The target was cell division protein ZapA from Bacillales.

Target sequence: MKSSLCSVAGNGGAVVSEEKNRLTVSIYGKNYTIVGDESPEYMRTLAGYVDEVMHRVGQGNTRLDTSKLAILTALNIANDYFRLRQKYEELENKLKNGKNRS

Starting minibinder: SSDESELSLDEQIIIAAINLVLFIKRYEENGNVDEAIEEEFAELAEKFVEALKKFLDGDDDDVDDEELMEVLKKFNKIMPPASIYIEPNPS

Backbone model:
């Protein structure tokens, strides 16, 4: 289907090529300008989550340089994703296999 | 080296972490994502984790910054339904 046509809805149409939201956040004492389609409040929440994890990891690893600390932070968050995924798989298995009496 | 048009390794890692959080929150809020998209993301996340662990081991002479940067760029490029990126600071 022609993608260039649907957003215009005919003549005089607004091009729905949207400006992204831009915001400066502070993560572990350093500033970043982030850009995305999410609301500024939501993007601040995401950055705040990273900041919280990075501070937590820093407490346990007081002498790491910033690069390795950022790596550990990303690994911790990736682990959260895999744990979430594992919980969903376990729930699906219980619904399918456990307690199935028929 | 004073050219801020390219992201540093640290910036690539930070934005990857932010996008991971975005994906996790969408997963939690929606209960699931499309099975095909979720499986592709899981494979990329595994490769991302492997690359980070090799770099963190510290003494792997075969892993250079360029290889890690390529994995990071691929991960940040093939992203969840909404992508967030870091804009280099204009001077």
């Amino acid at each position: 289907m022609k993608s260039s046509l649907c957003s215009v809805a005919g003549n005089g149409g607004a091009v729905v090529s949207e400006e992204k939201n831009r915001l400066t956040v502070s993560i572990y004492g350093k500033n970043y300008t982030i850009v995305g389609d999410e609301s500024p409040e939501y993007m601040r929440t995401l950055a705040g989550y990273v900041d919280e994890v990075m501070h937590r990891v820093g407490q346990g690893n007081t002498r790491l340089d910033t690069s390795k600390l950022a790596i550990l932070t990303a690994l911790n968050i990736a682990n959260d994703y895999f744990r979430l995924r594992q919980k969903y798989e376990e729930l699906e298995n219980k619904l399918k296999n456990g307690k199935n009496r028929s | 080296s004073s050219d801020e048009s390219e992201l540093s390794l640290d910036e690539q890692i930070i934005i990857a972490a932010i996008n991971l959080v975005l994906f996790i929150k969408r997963y939690e809020e929606n209960g699931n994502v499309d099975e095909a998209i979720e499986e592709e993301f899981a494979e990329l996340a595994e490769k991302f984790v492997e690359a980070l662990k090799k770099f963190l081991d510290g003494d792997d002479d075969d892993v250079d910054d360029e290889e890690l940067m390529e994995v990071l760029k691929k991960f940040n490029k093939i992203m969840p339904p909404a992508s967030i990126y870091i804009e280099p600071n204009p001077s």

All structures and binding effects described here were computed, and none was measured.

The L52W+I84W variant was predicted to bind far less tightly than the starting design, our first template. Binder L52, in helix 2, had rested against target I71 and L75, and the binder's loop residue I84 against target I34 and M43. With two tryptophans, the binder could not be placed reliably. Excess bulk was a plausible cause, at either site or both.

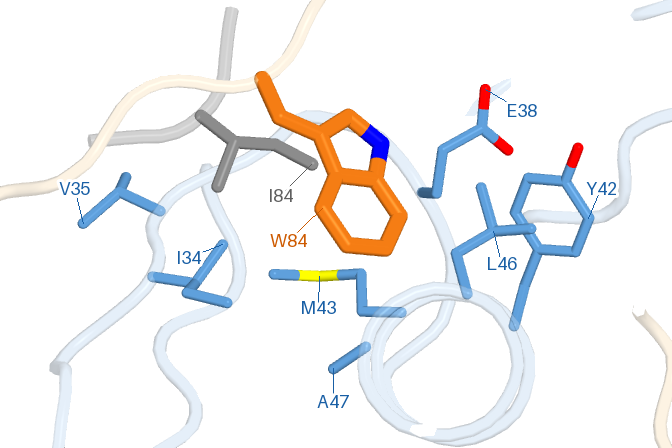
I84W near target I34 and M43, with the old side chain gray, the new one orange and target residues blue. These views use one predicted model apiece and draw its polar contacts as dashes; the text counts only contacts that most of the models share.

When the binder underwent A17V+L52V, its complex was expected to form far less readily. Binder position 17, in helix 1, still met target V50 and A74, and position 52 still met target I71 and L75. Elsewhere, contacts with target D80, Y81 and F82 were lost. Enlarging one side chain while shortening another may have changed how the helices sat.

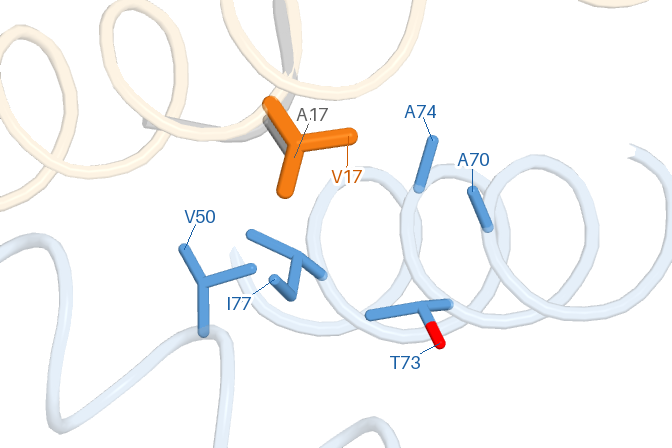
A17V beside target V50, A74 and I77.

Consider Y27M. Relative to the template, predicted affinity was raised. The tyrosine, late in binder helix 1, had lain against target L84 and Y88. Methionine kept L84, reached target Y81 and made a backbone hydrogen bond to Y88. A flexible nonpolar chain probably fitted among these large residues better than a rigid ring. This variant became the template.

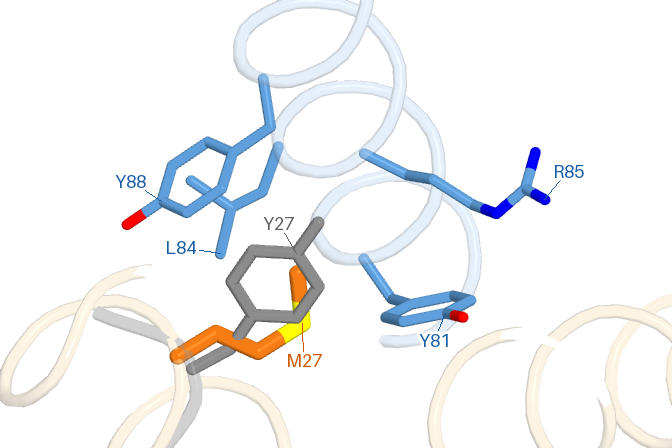
Y27M among target Y81, L84, R85 and Y88.

For S5E+A16F, computed affinity was classed as improved. Binder position 5, in a loop, had no lasting target contact before or after. In helix 1, the new F16 reached target A74, which alanine had not, while binder F48 lost A74 and binder A45 lost target Y81. Covering a small nonpolar residue with a ring could have helped, but neither swap was tested alone. Both joined Y27M in the template.

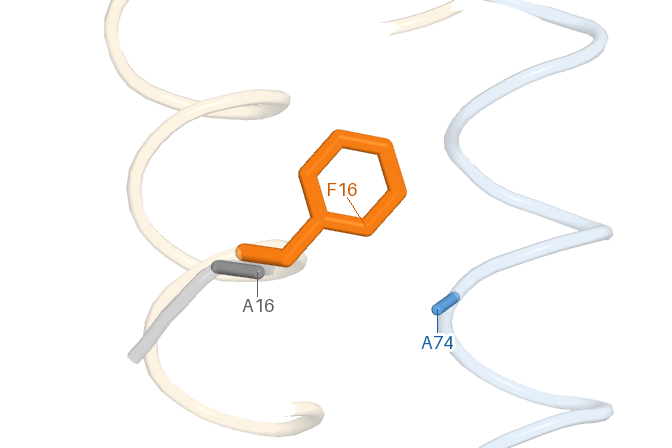
A16F next to target A74.

Taken as a pair, E4V+D10E appeared binding-neutral in the prediction. Binder loop position 4 stayed off the target. In helix 1, D10 had hydrogen-bonded to target S67, whereas the longer glutamate formed a salt bridge with target K30 and touched T66. One polar interaction may have offset the other. The template was kept.

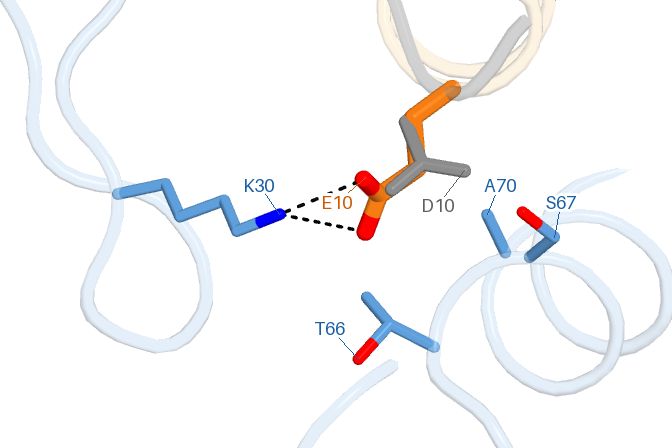
D10E near target K30, T66 and S67.

With I18L+L20F engineered into helix 1, the binder was modelled as a far looser partner. Its position 18 moved from target I27 to L46, A47 and V50. Binder F20 kept leucine's neighbours, target I77, A78 and Y81, but binder F16 lost target A74 and binder A42 lost Y81. The reshaped side chains may have disturbed nearby packing, although their effects could not be separated.

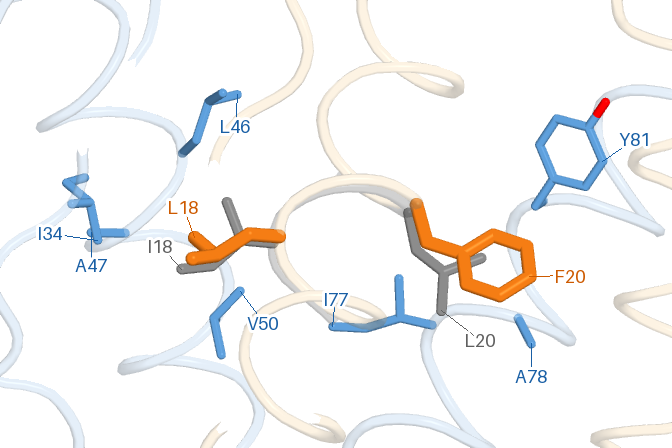
I18L and L20F with target L46, V50, I77 and Y81.

The D10E variant was predicted to bind about as well as the template. This time the binder's glutamate kept the hydrogen bond to target S67 and also touched T66. This polar site seemed to accept either acidic side chain, with no benefit from extra length, and aspartate stayed.

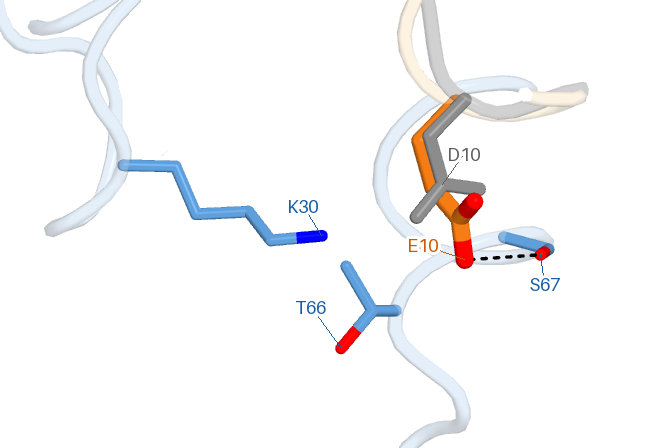
D10E beside target K30, T66 and S67.

When the binder underwent D3S+S8T, its complex was expected to form about as readily. Both positions lay in the binder's opening loop, and neither engaged the target steadily in either form. That probably explained why removing a charge and adding a methyl group mattered so little. Neither swap was kept.

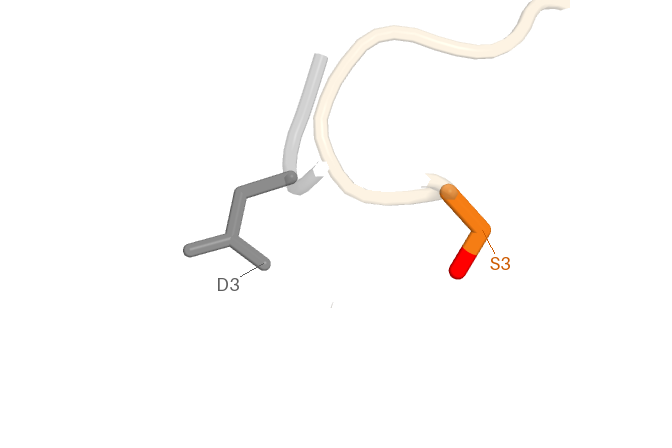
D3S, with the old binder overlaid on the new pose and no target residue nearby.

Consider A45V. Modelled affinity was lowered relative to the template. In binder helix 2, alanine had touched target F82, and valine touched both Y81 and F82. An added contact need not mean a better fit: the branched side chain may have crowded these rings, and valine also suits a helix less well than alanine.

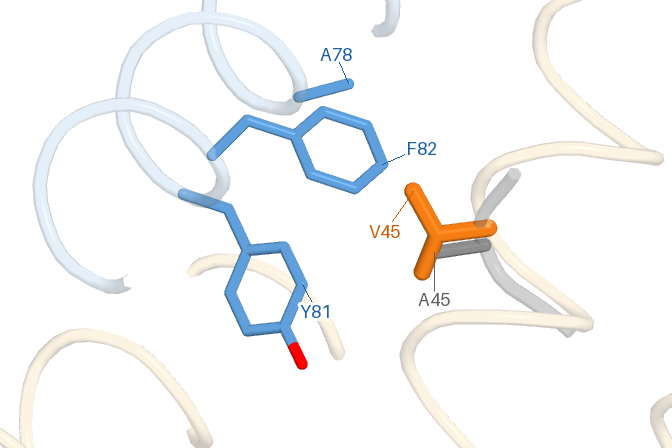
A45V facing target A78, Y81 and F82.

For G58S, predicted affinity was essentially unaltered. Neither glycine nor serine at this binder loop position made a persistent target contact, and the loop apparently did not need glycine's flexibility. The template stayed as it was.

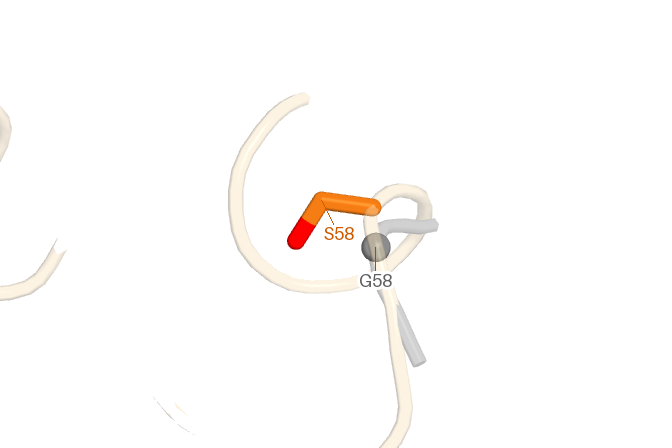
G58S, with no target residue close enough to draw.

Taken on its own, L20I appeared neutral for computed binding. Isoleucine in binder helix 1 met the same target residues as leucine, I77, A78 and Y81, while contact with target A74 passed from binder F16 to F48. An aliphatic side chain of equal size seemed an adequate substitute, but leucine was retained.

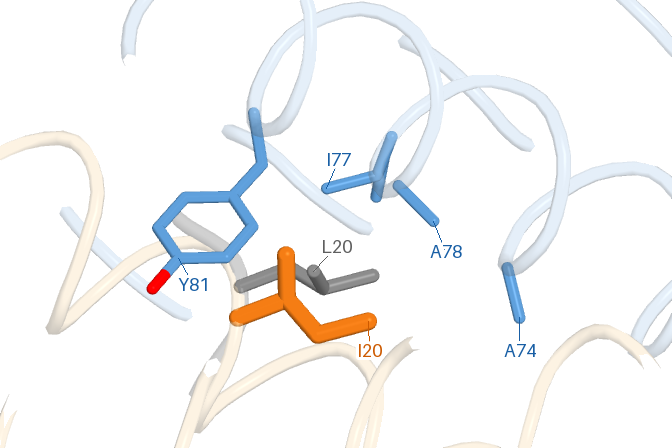
L20I among target A74, I77, A78 and Y81.

With A42I engineered in, the binder was predicted to be a far looser partner. Its helix 2 alanine had sat against target Y81 and R85. Isoleucine kept R85 but exchanged Y81 for F82, and binder V33 gained contacts with target R85 and E89. The likely lesson was that the helices approached too closely here for a larger side chain.

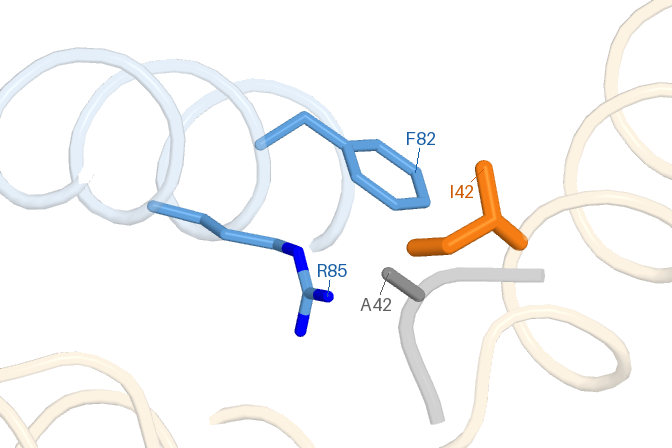
A42I near target F82 and R85, with the old binder overlaid on the new pose.

The Y85M+E87D variant was expected to bind about as tightly as the template. In the binder's strand, positions 85 and 87 kept their backbone hydrogen bonds to target V35 and T33, respectively. The shorter D87 lost its contact with V35 but preserved the salt bridge to target R22. Strand pairing relies on the main chain, which probably explained the tolerance. Neither swap was carried forward.

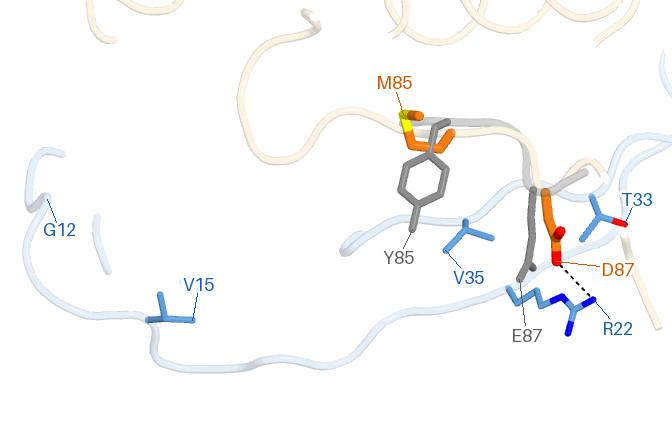
Y85M and E87D alongside target R22, T33 and V35.

When the binder underwent A42M, its complex was predicted to form far less readily. Like isoleucine, methionine met target F82 and R85 and lost Y81. Further along helix 2, binder E46 lost target F82 and binder K53 lost target L75. Since a flexible, unbranched chain also fared badly, size seemed a better explanation than branching.

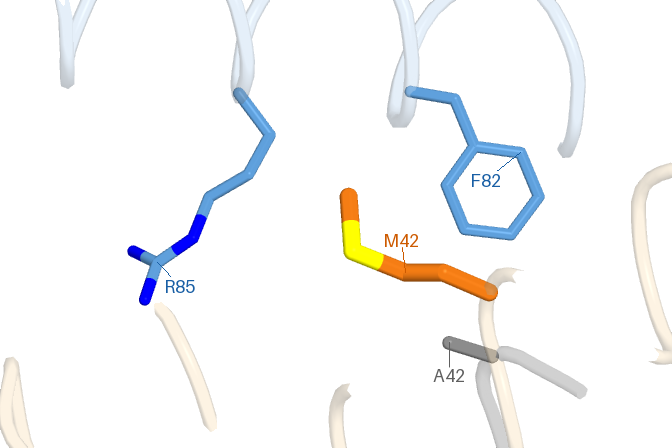
A42M near target F82 and R85, with the old binder overlaid on the new pose.

Consider L22T+L52I. Against the template, computed affinity was greatly lowered. In binder helix 1, the smaller, polar T22 kept target L46 but lost E38. In helix 2, I52 kept target I71 but traded L75 for K68. The binder shifted, and its L20 and F23 both lost target Y81. Either leucine might have been needed to seat the helices.

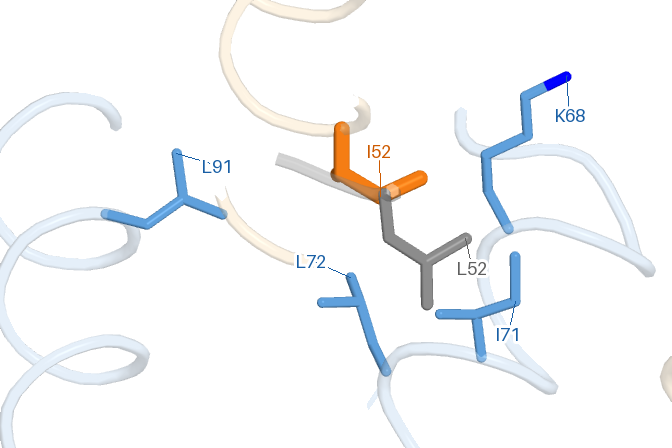
L52I near target K68, I71 and L72, with the old binder overlaid on the new pose.

For L20Y+R26H, predicted affinity was severely compromised. In binder helix 1, Y20 met target A74 and A78 but gave up I77 and Y81. Binder R26 had formed a salt bridge with target E38, whereas histidine only grazed E38 and Y42, and the binder moved on the target. A bulky polar ring in a nonpolar site, the missing charge pair, or both could have been responsible.

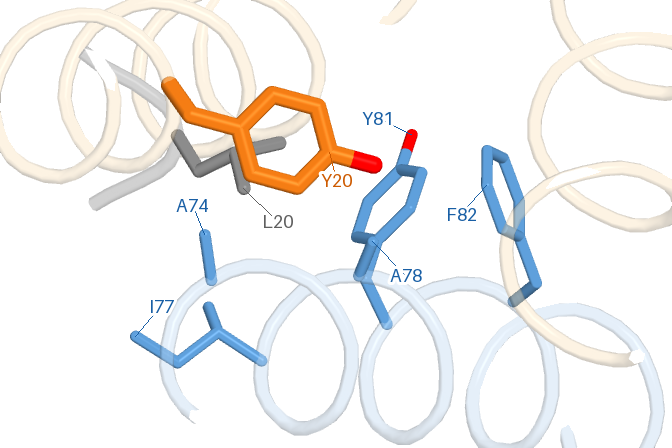
L20Y among target A74, I77, A78 and Y81.

Taken together, I18R+F41I appeared to disfavor modelled binding strongly. Binder I18, in helix 1, had touched target I27, and binder F41, in helix 2, had leaned on target Y81. No dependable arrangement of the complex emerged, so the new contacts were unknown. Burying a charge and removing an aromatic contact were both plausible costs.

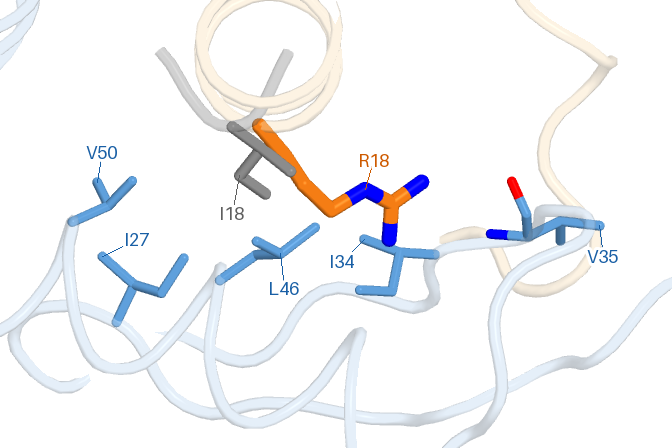
I18R overlaid on the earlier pose, near target I27, I34, L46 and V50.

With L20V engineered in, the binder was expected to be an essentially unchanged partner. Valine in helix 1 kept target I77 and Y81 but no longer reached A78, while binder E38 gained a hydrogen bond to target Y81. As with isoleucine, the site seemed tolerant of aliphatic shapes. Leucine remained in the template.

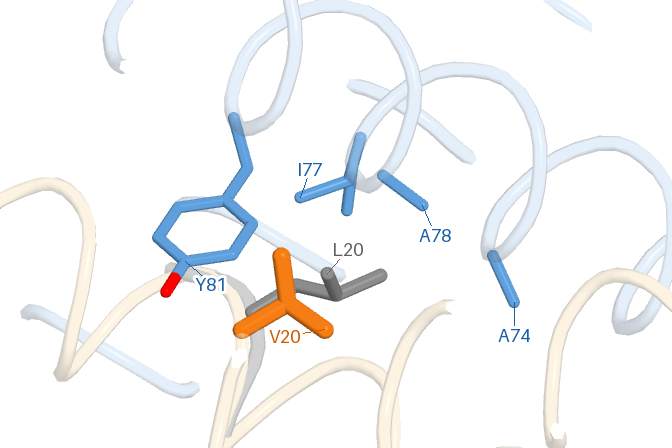
L20V beside target I77, A78 and Y81.

The I15A+S83I variant was predicted to bind less tightly than the template. Binder I15, in helix 1, had only brushed target I34, and alanine made no steady contact. At binder loop position 83, serine had skimmed target V35 and G36, and isoleucine skimmed only V35. Such marginal contacts did not explain the loss.

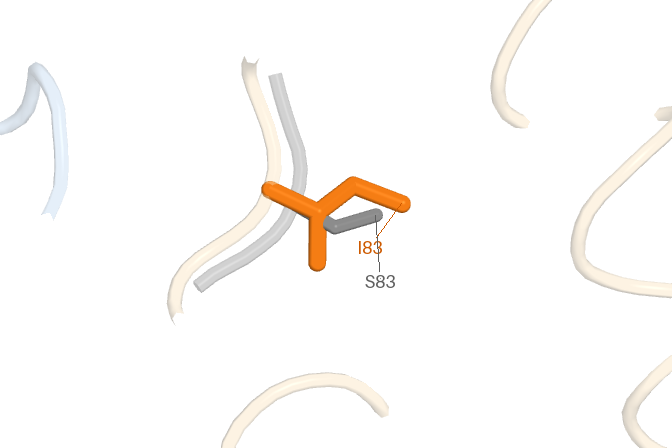
S83I, with no target residue close enough to draw.

The best design overall was S5E+A16F+Y27M, predicted to bind far better than the start.

Final sequence: SSDEEELSLDEQIIIFAINLVLFIKRMEENGNVDEAIEEEFAELAEKFVEALKKFLDGDDDDVDDEELMEVLKKFNKIMPPASIYIEPNPS

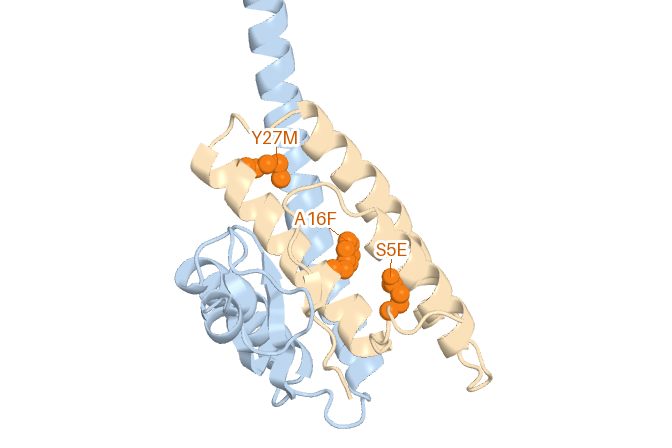
The final complex, with the target pale blue, the binder pale orange and the side chains of S5E, A16F and Y27M as orange spheres.

The predictions favored a binder that laid two largely nonpolar helix faces against ZapA. In helix 1, I13, I14, A17, I18, L20, V21, L22, F23 and I24 supplied much of the packing. Position 20 accepted leucine, isoleucine or valine, methionine was preferred to tyrosine at 27, and F16 was favored in company with E5. In helix 2, positions 42 and 45 did best as small alanines against target Y81, F82 and R85, while binder F41 met Y81 and binder V49, L52, F55 and L56 covered the patch around target I71 and L75.

Around this core, the favored design had an acidic residue at 10 near target S67, arginine at 26 opposite target E38, and a strand paired with target T33 and V35, with an acidic residue at 87 for target R22. The predictions argued most clearly against extra bulk at binder positions 42 and 45. They also cautioned against replacing binder L52 or I18 and against aromatic rings at 20, although that evidence came only from paired swaps.